# Reading a minibinder interface, swap by swap

The target, a glycolipid-binding protein from Actinomycetes: MPSPIEHSAAWSRTDVLQGLGLGALLPEPGGYRLEAGEAVAEGAEHHFTRFSVRTDLAWATREVRVEVLSARGPRTLLLSMRGGHWTGTDGQPLPELVGCLDADVAATPLTNTLPIRRLGLRPGEYRDIAVAWIDIPSLRVRRVRQRYTRHPAEDGLERYTYRDPLHGEYLLTVDGDGLVVDYERFARRIAGDAPDTRRKHAERDNWTGTSTASTRERT

The starting minibinder, 65 residues long: MLRLSDFTDEELDAIARAFDRELRRENGLPDDDDDDWPDDEDIPSILDPDTPEAMRRYLRRLRRR

Modelled complex:
């Protein structure tokens, strides 16, 4: 089996005063799992969000767990999807979400990978979808329509236009693993794409380069 | 930054209907004329490159009504 974190990213938020997130995409025998955490500080608002999403092999969302910690203490949201029907934290039906195949956790751009992988758009194609949108930090859930449009790749990155009803249109650039690199006016992949060399057997040579790889520590 | 919690359900319904109408128009579909909602010409277009600011102005106007 591959190393536990083979596809991961970190992002800084560009739409709040301070926001930092981490995300990982983990293959599993029956599908995929997304794991993320994000801390946000904006004025008097401070919160931390941890979430996981599990999918089937076709990238359809099956389970979502979201935990938010704020001044009001911890809160948790659970969603499940079976046969096109969603249920909430206490098993209550959520009929307003019928037809949604993706969860969209409004924190890191990690969950944008879900429709990108599920839809398999070719350049020039677009699709209108409905997602189970999960508002952060409120944990309000609502069906939201979105459009994804794929454009020709540039500089080795996939390119998409994404639209939603509150914010209009955004350009996304995406790496070969389906993880967002830049999400216009929302989040940017943290530069320094090199893996952490304190891990063993990294394929990169920055461990063997005595001068270039350790400048991150600054001293 | 705009969040779902910034809006009432009625406001989100109006915004969602406006968005759906724009998508239908771009898809070449006829308008679905359900006039249950008030005049929605004040809702910002999804084609406006500065939609977040326009949406904030729209929300402020709704709160003054």
């Amino acid at each position: 089996m591959p190393s536990p974190i083979e596809h991961s990213a970190a992002w800084s938020r560009t739409d709040v005063l301070q926001g930092l997130g981490l995300g990982a995409l983990l293959p599993e025998p029956g599908g995929y799992r997304l794991e993320a955490g994000e801390a946000v500080a904006e004025g008097a608002e401070h919160h931390f969000t941890r979430f996981s999403v599990r999918t089937d092999l076709a990238w359809a969302t099956r389970e979502v767990r979201v935990e938010v910690l704020s001044a009001r203490g911890p809160r948790t949201l659970l969603l499940s999807m079976r046969g096109g029907h969603w249920t909430g934290t206490d098993g209550q039906p959520l009929p307003e979400l019928v037809g949604c195949l993706d969860a969209d956790v409004a924190a890191t751009p990690l969950t944008n990978t879900l429709p990108i992988r599920r839809l398999g758009l070719r350049p020039g194609e677009y699709r209108d979808i409905a997602v189970a949108w999960i508002d952060i930090p409120s944990l309000r859930v609502r069906r939201v329509r979105q459009r994804y449009t794929r454009h020709p790749a540039e500089d080795g990155l996939e390119r998409y236009t994404y639209r939603d009803p509150l914010h209009g249109e955004y350009l996304l650039t995406v790496d070969g693993d389906g993880l967002v690199v830049d999400y216009e006016r929302f989040a940017r992949r943290i530069a320094g794409d090199a893996p952490d060399t304190r891990r063993k057997h990294a394929e990169r040579d920055n461990w063997t380069g005595t001068s270039t790889a350790s400048t991150r520590e600054r001293t | 930054m705009l969040r779902l919690s910034d809006f009432t359900d009625e406001e989100l319904d109006a915004i969602a209907r406006a968005f759906d109408r724009e998508l239908r128009r771009e898809n070449g579909l006829p308008d679905d004329d359900d006039d249950d909602w008030p005049d929605d010409e004040d809702i910002p277009s999804i084609l406006d490159p500065d939609t977040p600011e326009a949406m904030r102005r729209y929300l402020r106007r709704l709160r003054r009504r």

All structures and binding effects here are computed predictions, with no experiment behind them.

The site spans several strands and loops of the target. It is rich in arginines, including Arg140, Arg142, Arg145, Arg147 and Arg163, while Trp133, Pro165 and Leu166 offer nonpolar surface. The binder meets it mainly with its opening loop and first helix. Each step alters the working design, meaning the best binder so far.

## Step 1: Arginine 3 to lysine, phenylalanine 19 to proline, glutamate 26 to valine

What happens when one swap in the opening loop joins two in the first helix?

Result: Predicted affinity is far lower, and the starting design stays. No reliable placement emerges for the variant. Originally, Arg3 pairs with target Glu45, Phe19 rests against target Arg145 and Arg163 through Pro165, and Glu26 pairs with target Arg147 and Arg163. Proline may disrupt the helix and valine cannot form salt bridges, but their effects cannot be separated.

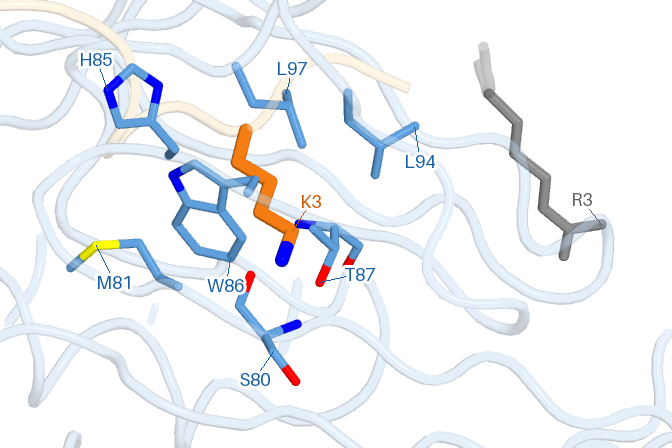
Arginine 3 (gray) to lysine (orange), with the variant overlaid on the earlier pose and target residues including Met81, His85 and Trp86 in blue. Here and below, any dashes link polar atoms that lie close in one sampled model; the text follows the consensus of the predictions, so the two can differ.

## Step 2: Serine 5 to tryptophan, aspartate 20 to tryptophan, threonine 51 to leucine

How do larger, greasier side chains fare at two loop positions and one helix position?

Result: They are predicted to impair binding severely and are dropped. Beforehand, Ser5 hydrogen-bonds to target Asp135, Asp20 grazes target Arg145, and Thr51 lies against target His167 and Gly168. The variant cannot be placed with confidence, so crowding and lost hydrogen bonding remain guesses.

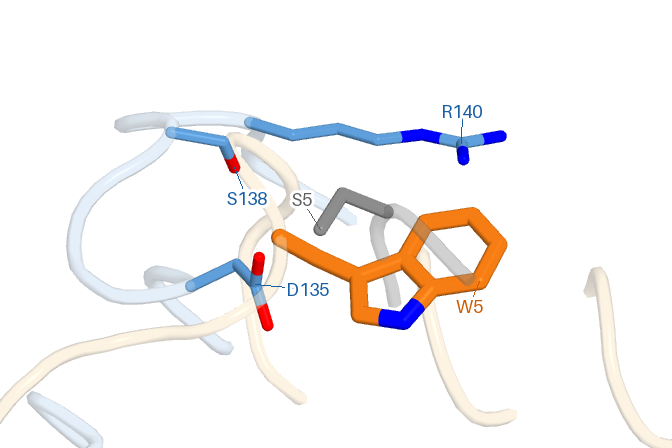
Serine 5 to tryptophan, overlaid on the earlier pose beside target Asp135, Ser138 and Arg140.

## Step 3: Phenylalanine 19 to tryptophan

What does a larger aromatic ring do in the first helix?

Result: It is predicted to weaken binding, so phenylalanine stays. The smaller ring lies against target Arg145, Arg163, Asp164 and Pro165. Tryptophan may fit there less easily, though no dependable bound structure is available to show it.

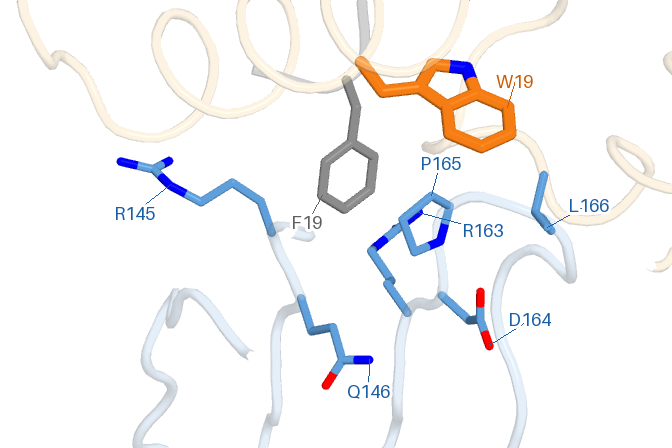
Phenylalanine 19 to tryptophan near target Arg145, Arg163 and Pro165.

## Step 4: Alanine 16 to methionine

How does a long, flexible side chain compare with a methyl group one helical turn earlier?

Result: The swap is predicted to improve binding and enters the working design. Alanine only brushes target Arg142, whereas methionine settles against target Arg142, Val144 and Pro165. Covering this surface probably outweighs the contact that binder Leu4 loses with target Arg142.

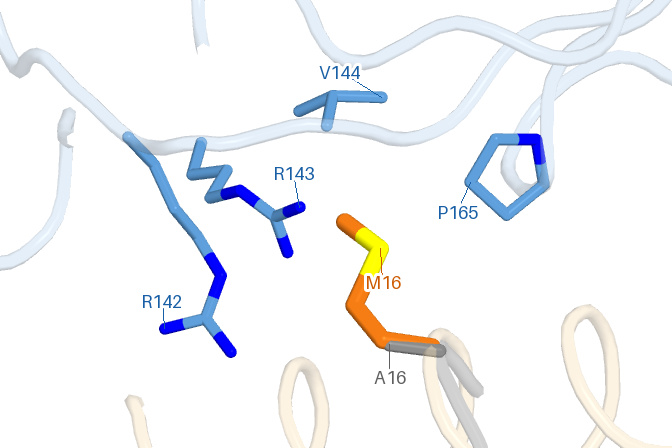
Alanine 16 to methionine among target Arg142, Arg143, Val144 and Pro165.

## Step 5: Phenylalanine 19 to tryptophan

With Met16 now nearby on the helix, how does tryptophan fare?

Result: Predicted affinity is lower, and the swap is left out. Of phenylalanine's target partners, tryptophan keeps only Pro165. Binder Ile15 also loses its packing, and Glu26 its salt bridge to target Arg163. New contacts from binder Leu4, Ile46 and Met55 apparently do not compensate.

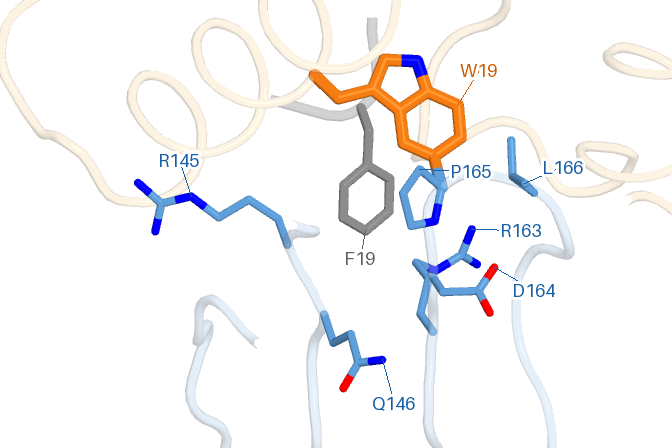
Phenylalanine 19 to tryptophan, with target Arg145, Gln146 and Arg163 through Leu166.

## Step 6: Glutamate 22 to glutamine

What follows from removing a charge in the first helix while keeping the shape?

Result: The swap is predicted to diminish binding sharply, and Glu22 stays. Glutamate makes only glancing contact with target Arg163, and the variant's position is uncertain, so contacts do not explain the loss. Longer-range attraction to the target's arginines, or support for the binder's fold, may matter.

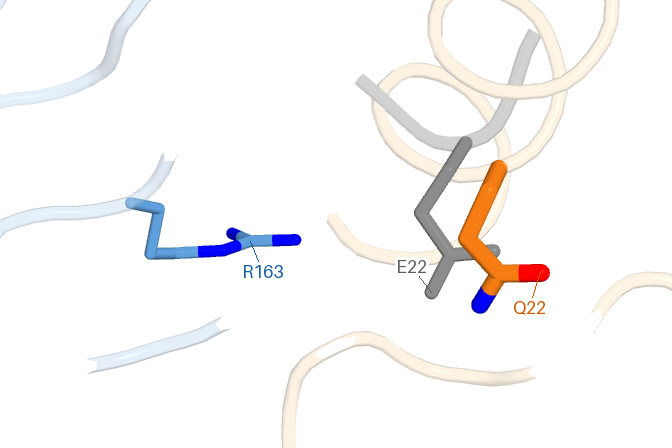
Glutamate 22 to glutamine, overlaid on the earlier pose near target Arg163.

## Step 7: Asparagine 27 to aspartate

And what follows from adding a negative charge farther along that helix?

Result: This is predicted to boost binding, and Asp27 joins Met16 in the working design. Asparagine hydrogen-bonds to target Tyr126, Asp128 and Arg147. Aspartate keeps the bond to Tyr126, leans against that residue and forms a salt bridge with Arg147. The new pairing seems worth the cost of sitting near the target's negative Asp128.

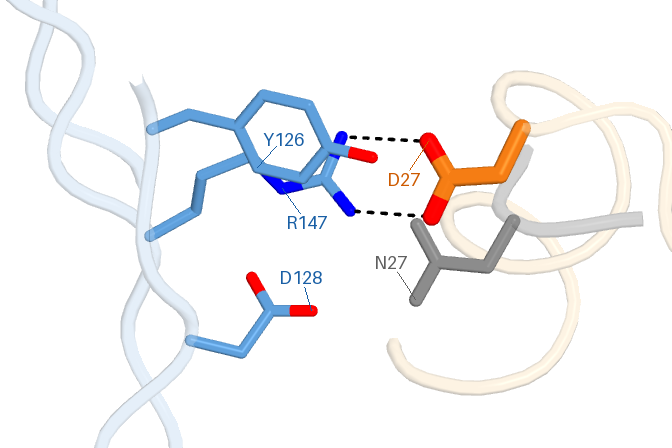
Asparagine 27 to aspartate beside target Tyr126, Asp128 and Arg147.

## Step 8: Phenylalanine 19 to tryptophan

What does tryptophan do once the helix carries both Met16 and Asp27?

Result: It is predicted to be harmful, and the working design stands. Tryptophan gains a hydrogen bond to the backbone of target Arg145 and keeps most of phenylalanine's packing, but loses target Gln146. Binder Thr51 also leaves target His167 and Gly168. An extra hydrogen bond need not bring a net gain.

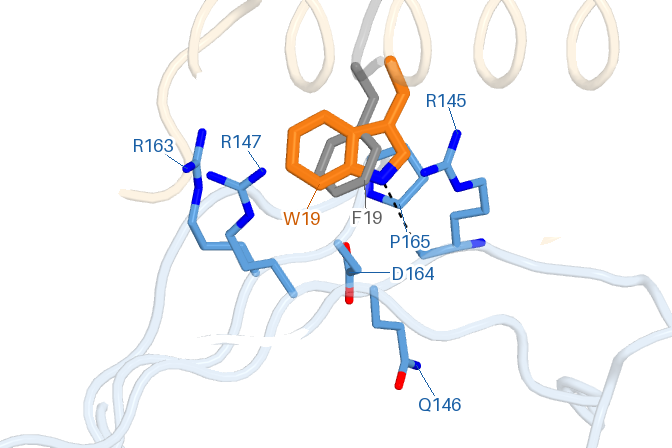
Phenylalanine 19 to tryptophan, with target Arg145 through Arg147 and Arg163 through Pro165.

## Step 9: Leucine 2 to proline, methionine 16 to leucine, threonine 51 to aspartate

How does a branched helix residue combine with a proline and an acid in the loops?

Result: The trio is predicted to weaken binding and is set aside. Pro2 preserves the backbone hydrogen bond to target His167. Leu16 reaches only target Pro165, where methionine also reaches Val144 and Arg145, and Asp51 gives up threonine's contacts with target His167 and Gly168. Either loss could contribute.

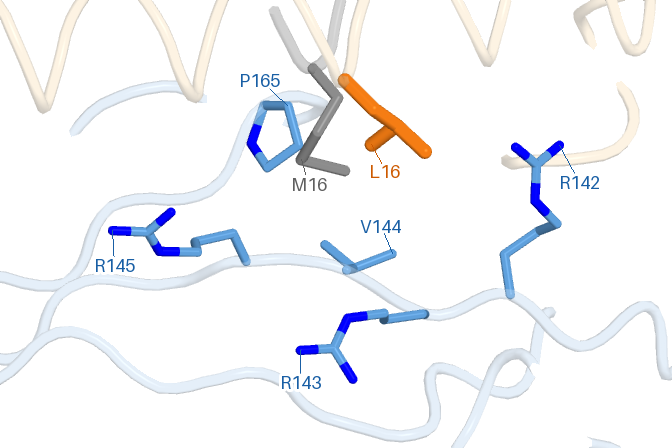
Methionine 16 to leucine near target Val144, Arg145 and Pro165.

## Step 10: Phenylalanine 7 to aspartate, leucine 12 to tryptophan, methionine 16 to glutamine

What if three nonpolar residues in the opening loop and first helix take on polar groups?

Result: Predicted affinity is much lower, and none is kept. Asp7 trades packing against target Leu166 for a salt bridge with target Arg142, while Trp12 and Gln16 add hydrogen bonds to the target's backbone. Yet the binder shifts, and its Arg3 loses target Glu45 and Pro137. The new bonds may come at the expense of overall fit, with no single swap identifiable as the cause.

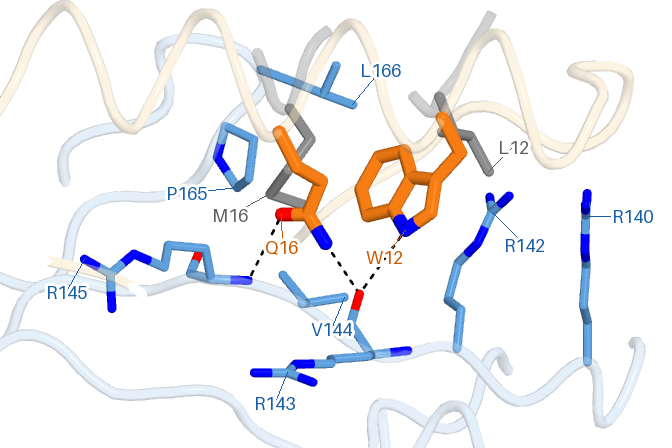
Methionine 16 to glutamine and leucine 12 to tryptophan along target Arg142 through Arg145.

## Step 11: Serine 5 to asparagine

How does an amide compare with a hydroxyl in the opening loop?

Result: It is predicted to impair binding, so serine remains. Serine hydrogen-bonds to target Asp135 through both backbone and side chain. Asparagine loses both bonds and rests against target Ser138, suggesting that the small hydroxyl suits the local geometry.

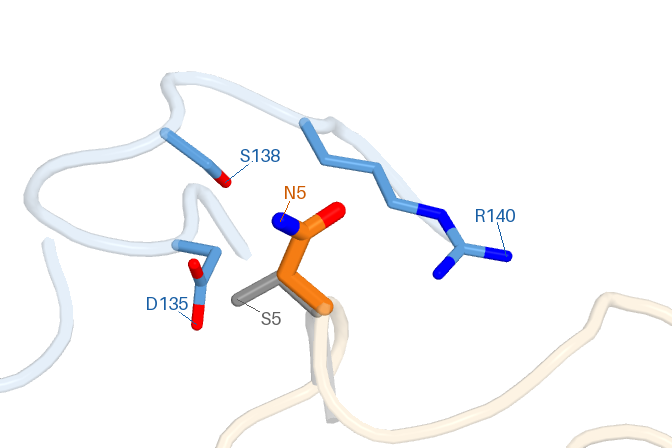
Serine 5 to asparagine beside target Asp135, Ser138 and Arg140.

## Step 12: Phenylalanine 19 to tryptophan, proline 38 to alanine, aspartate 48 to leucine

What happens when tryptophan arrives with two swaps in the loop between the helices?

Result: Predicted affinity is higher, and all three enter the working design. Trp19 makes the same contacts as in step 8, including the hydrogen bond to target Arg145. Binder Leu2 moves its backbone bond from target His167 to Leu166, and Leu4 gains packing against target Arg140 and Val141, while binder Phe7 and Ile15 lose target Leu166.

Tryptophan alone is predicted to be harmful on this same background, so one or both loop swaps appear to make the difference. Neither position contacts the target steadily before or after, which suggests an indirect effect, perhaps on loop shape.

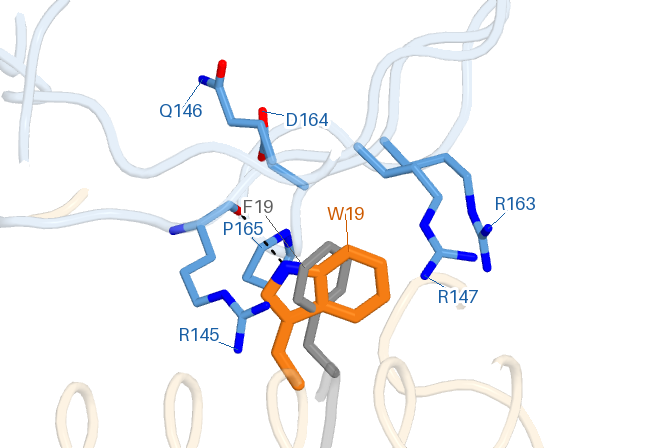
Phenylalanine 19 to tryptophan amid target Arg145, Arg163, Asp164 and Pro165.

## Step 13: Leucine 62 to alanine

What comes of trimming a side chain in the second helix?

Result: The swap is predicted to diminish binding and is not adopted. Neither residue has a lasting target contact, yet binder Leu4 loses target Val141 and Leu166 as other contacts rearrange. Leucine may support the fold that presents the interface.

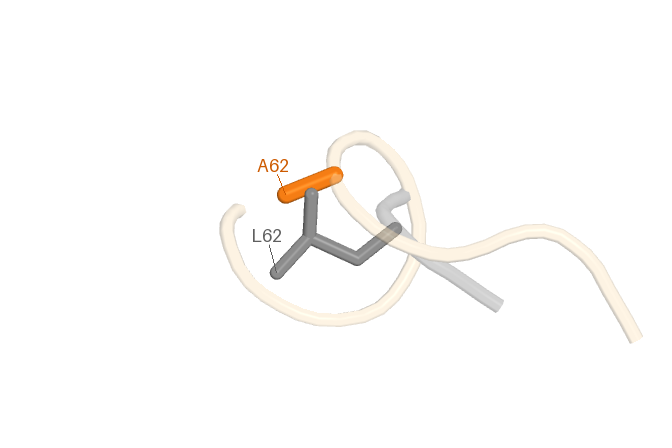
Leucine 62 to alanine, with no target residue near enough to draw.

## Step 14: Leucine 4 to aspartate

How does an acid fare in place of this opening-loop leucine?

Result: It is predicted to be very harmful, and leucine stays. Leu4 nestles among target Trp133, Asp135, Arg140, Val141, Arg142 and Leu166, with backbone hydrogen bonds to Asp135 and Arg140. Aspartate pairs with Arg142, but loses those bonds and most of the packing, and sits near the negative Asp135. The salt bridge seems poor compensation.

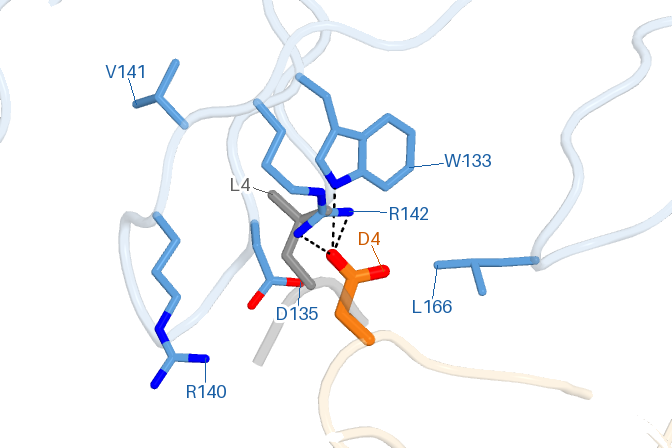
Leucine 4 to aspartate among target Trp133, Asp135, Arg142 and Leu166.

## Step 15: Glutamate 22 to tyrosine

What does an aromatic ring do at this first-helix position?

Result: Predicted affinity is far lower, so glutamate is retained. Its faint contact with target Arg163 explains little, and the variant has no trustworthy bound arrangement. Glutamine and tyrosine both remove a negative charge, a plausible common cause.

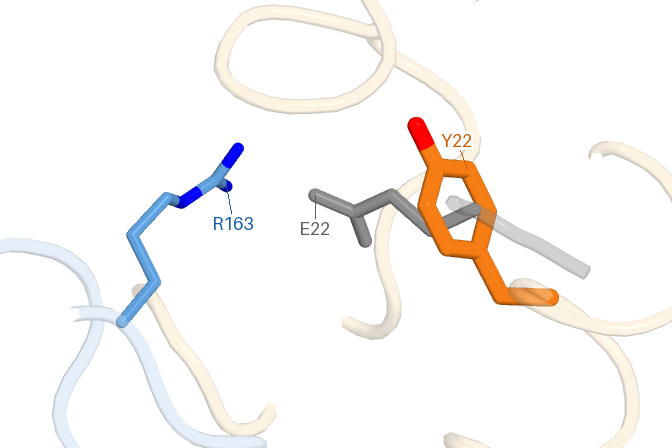
Glutamate 22 to tyrosine, overlaid on the earlier pose by target Arg163.

## Step 16: Aspartate 9 to glutamine

What happens with a longer, neutral side chain early in the first helix?

Result: It is predicted to weaken binding greatly, and Asp9 stays. Aspartate forms salt bridges with target Arg140 and Arg142. Glutamine instead touches target Glu96, Arg142 and Arg143 and hydrogen-bonds to the backbone of Arg143, as the whole binder shifts. The charge pairs probably help hold the helix in position.

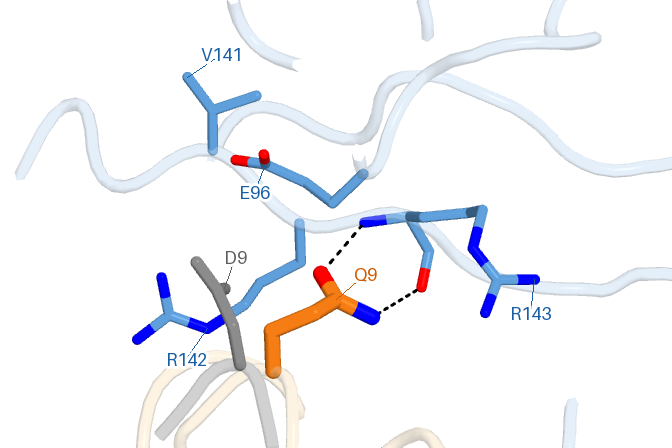
Aspartate 9 to glutamine, with the earlier binder overlaid on the new pose near target Glu96, Arg142 and Arg143.

## Step 17: Leucine 4 to tyrosine

How does a larger, aromatic residue compare with leucine in the opening loop?

Result: It is predicted to impair binding severely and is discarded. Tyrosine still touches target Trp133, Arg142 and Leu166 and reaches Val144 and His167, but the backbone bonds to target Asp135 and Arg140 vanish. Binder Arg3 also loses target Glu45. Together with the aspartate swap, this suggests that leucine's size and nonpolar shape help seat the loop.

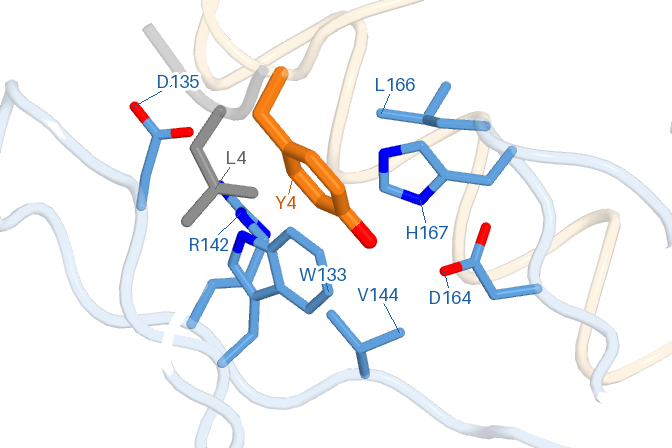
Leucine 4 to tyrosine among target Trp133, Arg142, Val144, Leu166 and His167.

## The accumulated swaps

The best design comes from step 12, and its predicted affinity is far higher than at the start. It carries alanine 16 to methionine, phenylalanine 19 to tryptophan, asparagine 27 to aspartate, proline 38 to alanine and aspartate 48 to leucine.

Its sequence: MLRLSDFTDEELDAIMRAWDRELRREDGLPDDDDDDWADDEDIPSILLPDTPEAMRRYLRRLRRR

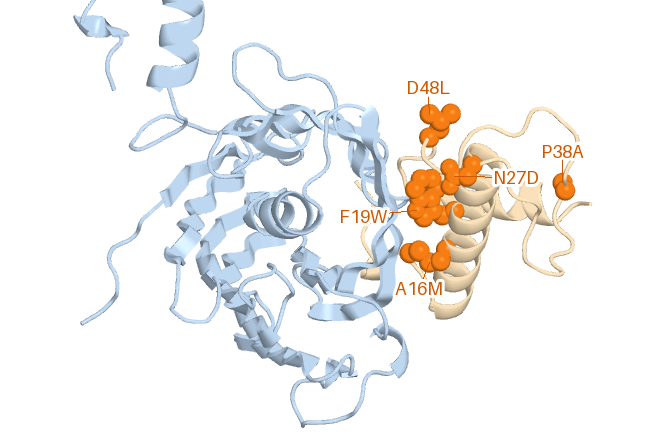
The whole final complex, with the target pale blue, the binder pale orange and side chains that differ from the start as orange spheres.

## What does this target want from a binder?

The predictions favor an opening loop held against target Asp135 and Arg140 by hydrogen bonds, with a compact, nonpolar leucine at binder position 4 and a small serine at 5.

Along the first helix, they favor acids facing the target's arginines. Binder Asp9, Asp13, Asp20, Glu26 and Asp27 all form modelled salt bridges, and single swaps support the charge at 9 and 27. Among these acids, a long nonpolar Met16 covers target Val144 and Pro165. Position 19 holds an aromatic ring, with tryptophan coming out ahead of phenylalanine only when accompanied by binder Ala38 and Leu48.

The predictions argue against an acid or a bulky ring at binder position 4, enlarging Ser5, neutralizing Asp9 or Glu22, and trimming Leu62. Those last two residues appear to matter with little or no target contact, so the predictions favor preserving the binder's overall fit over collecting new bonds that displace it.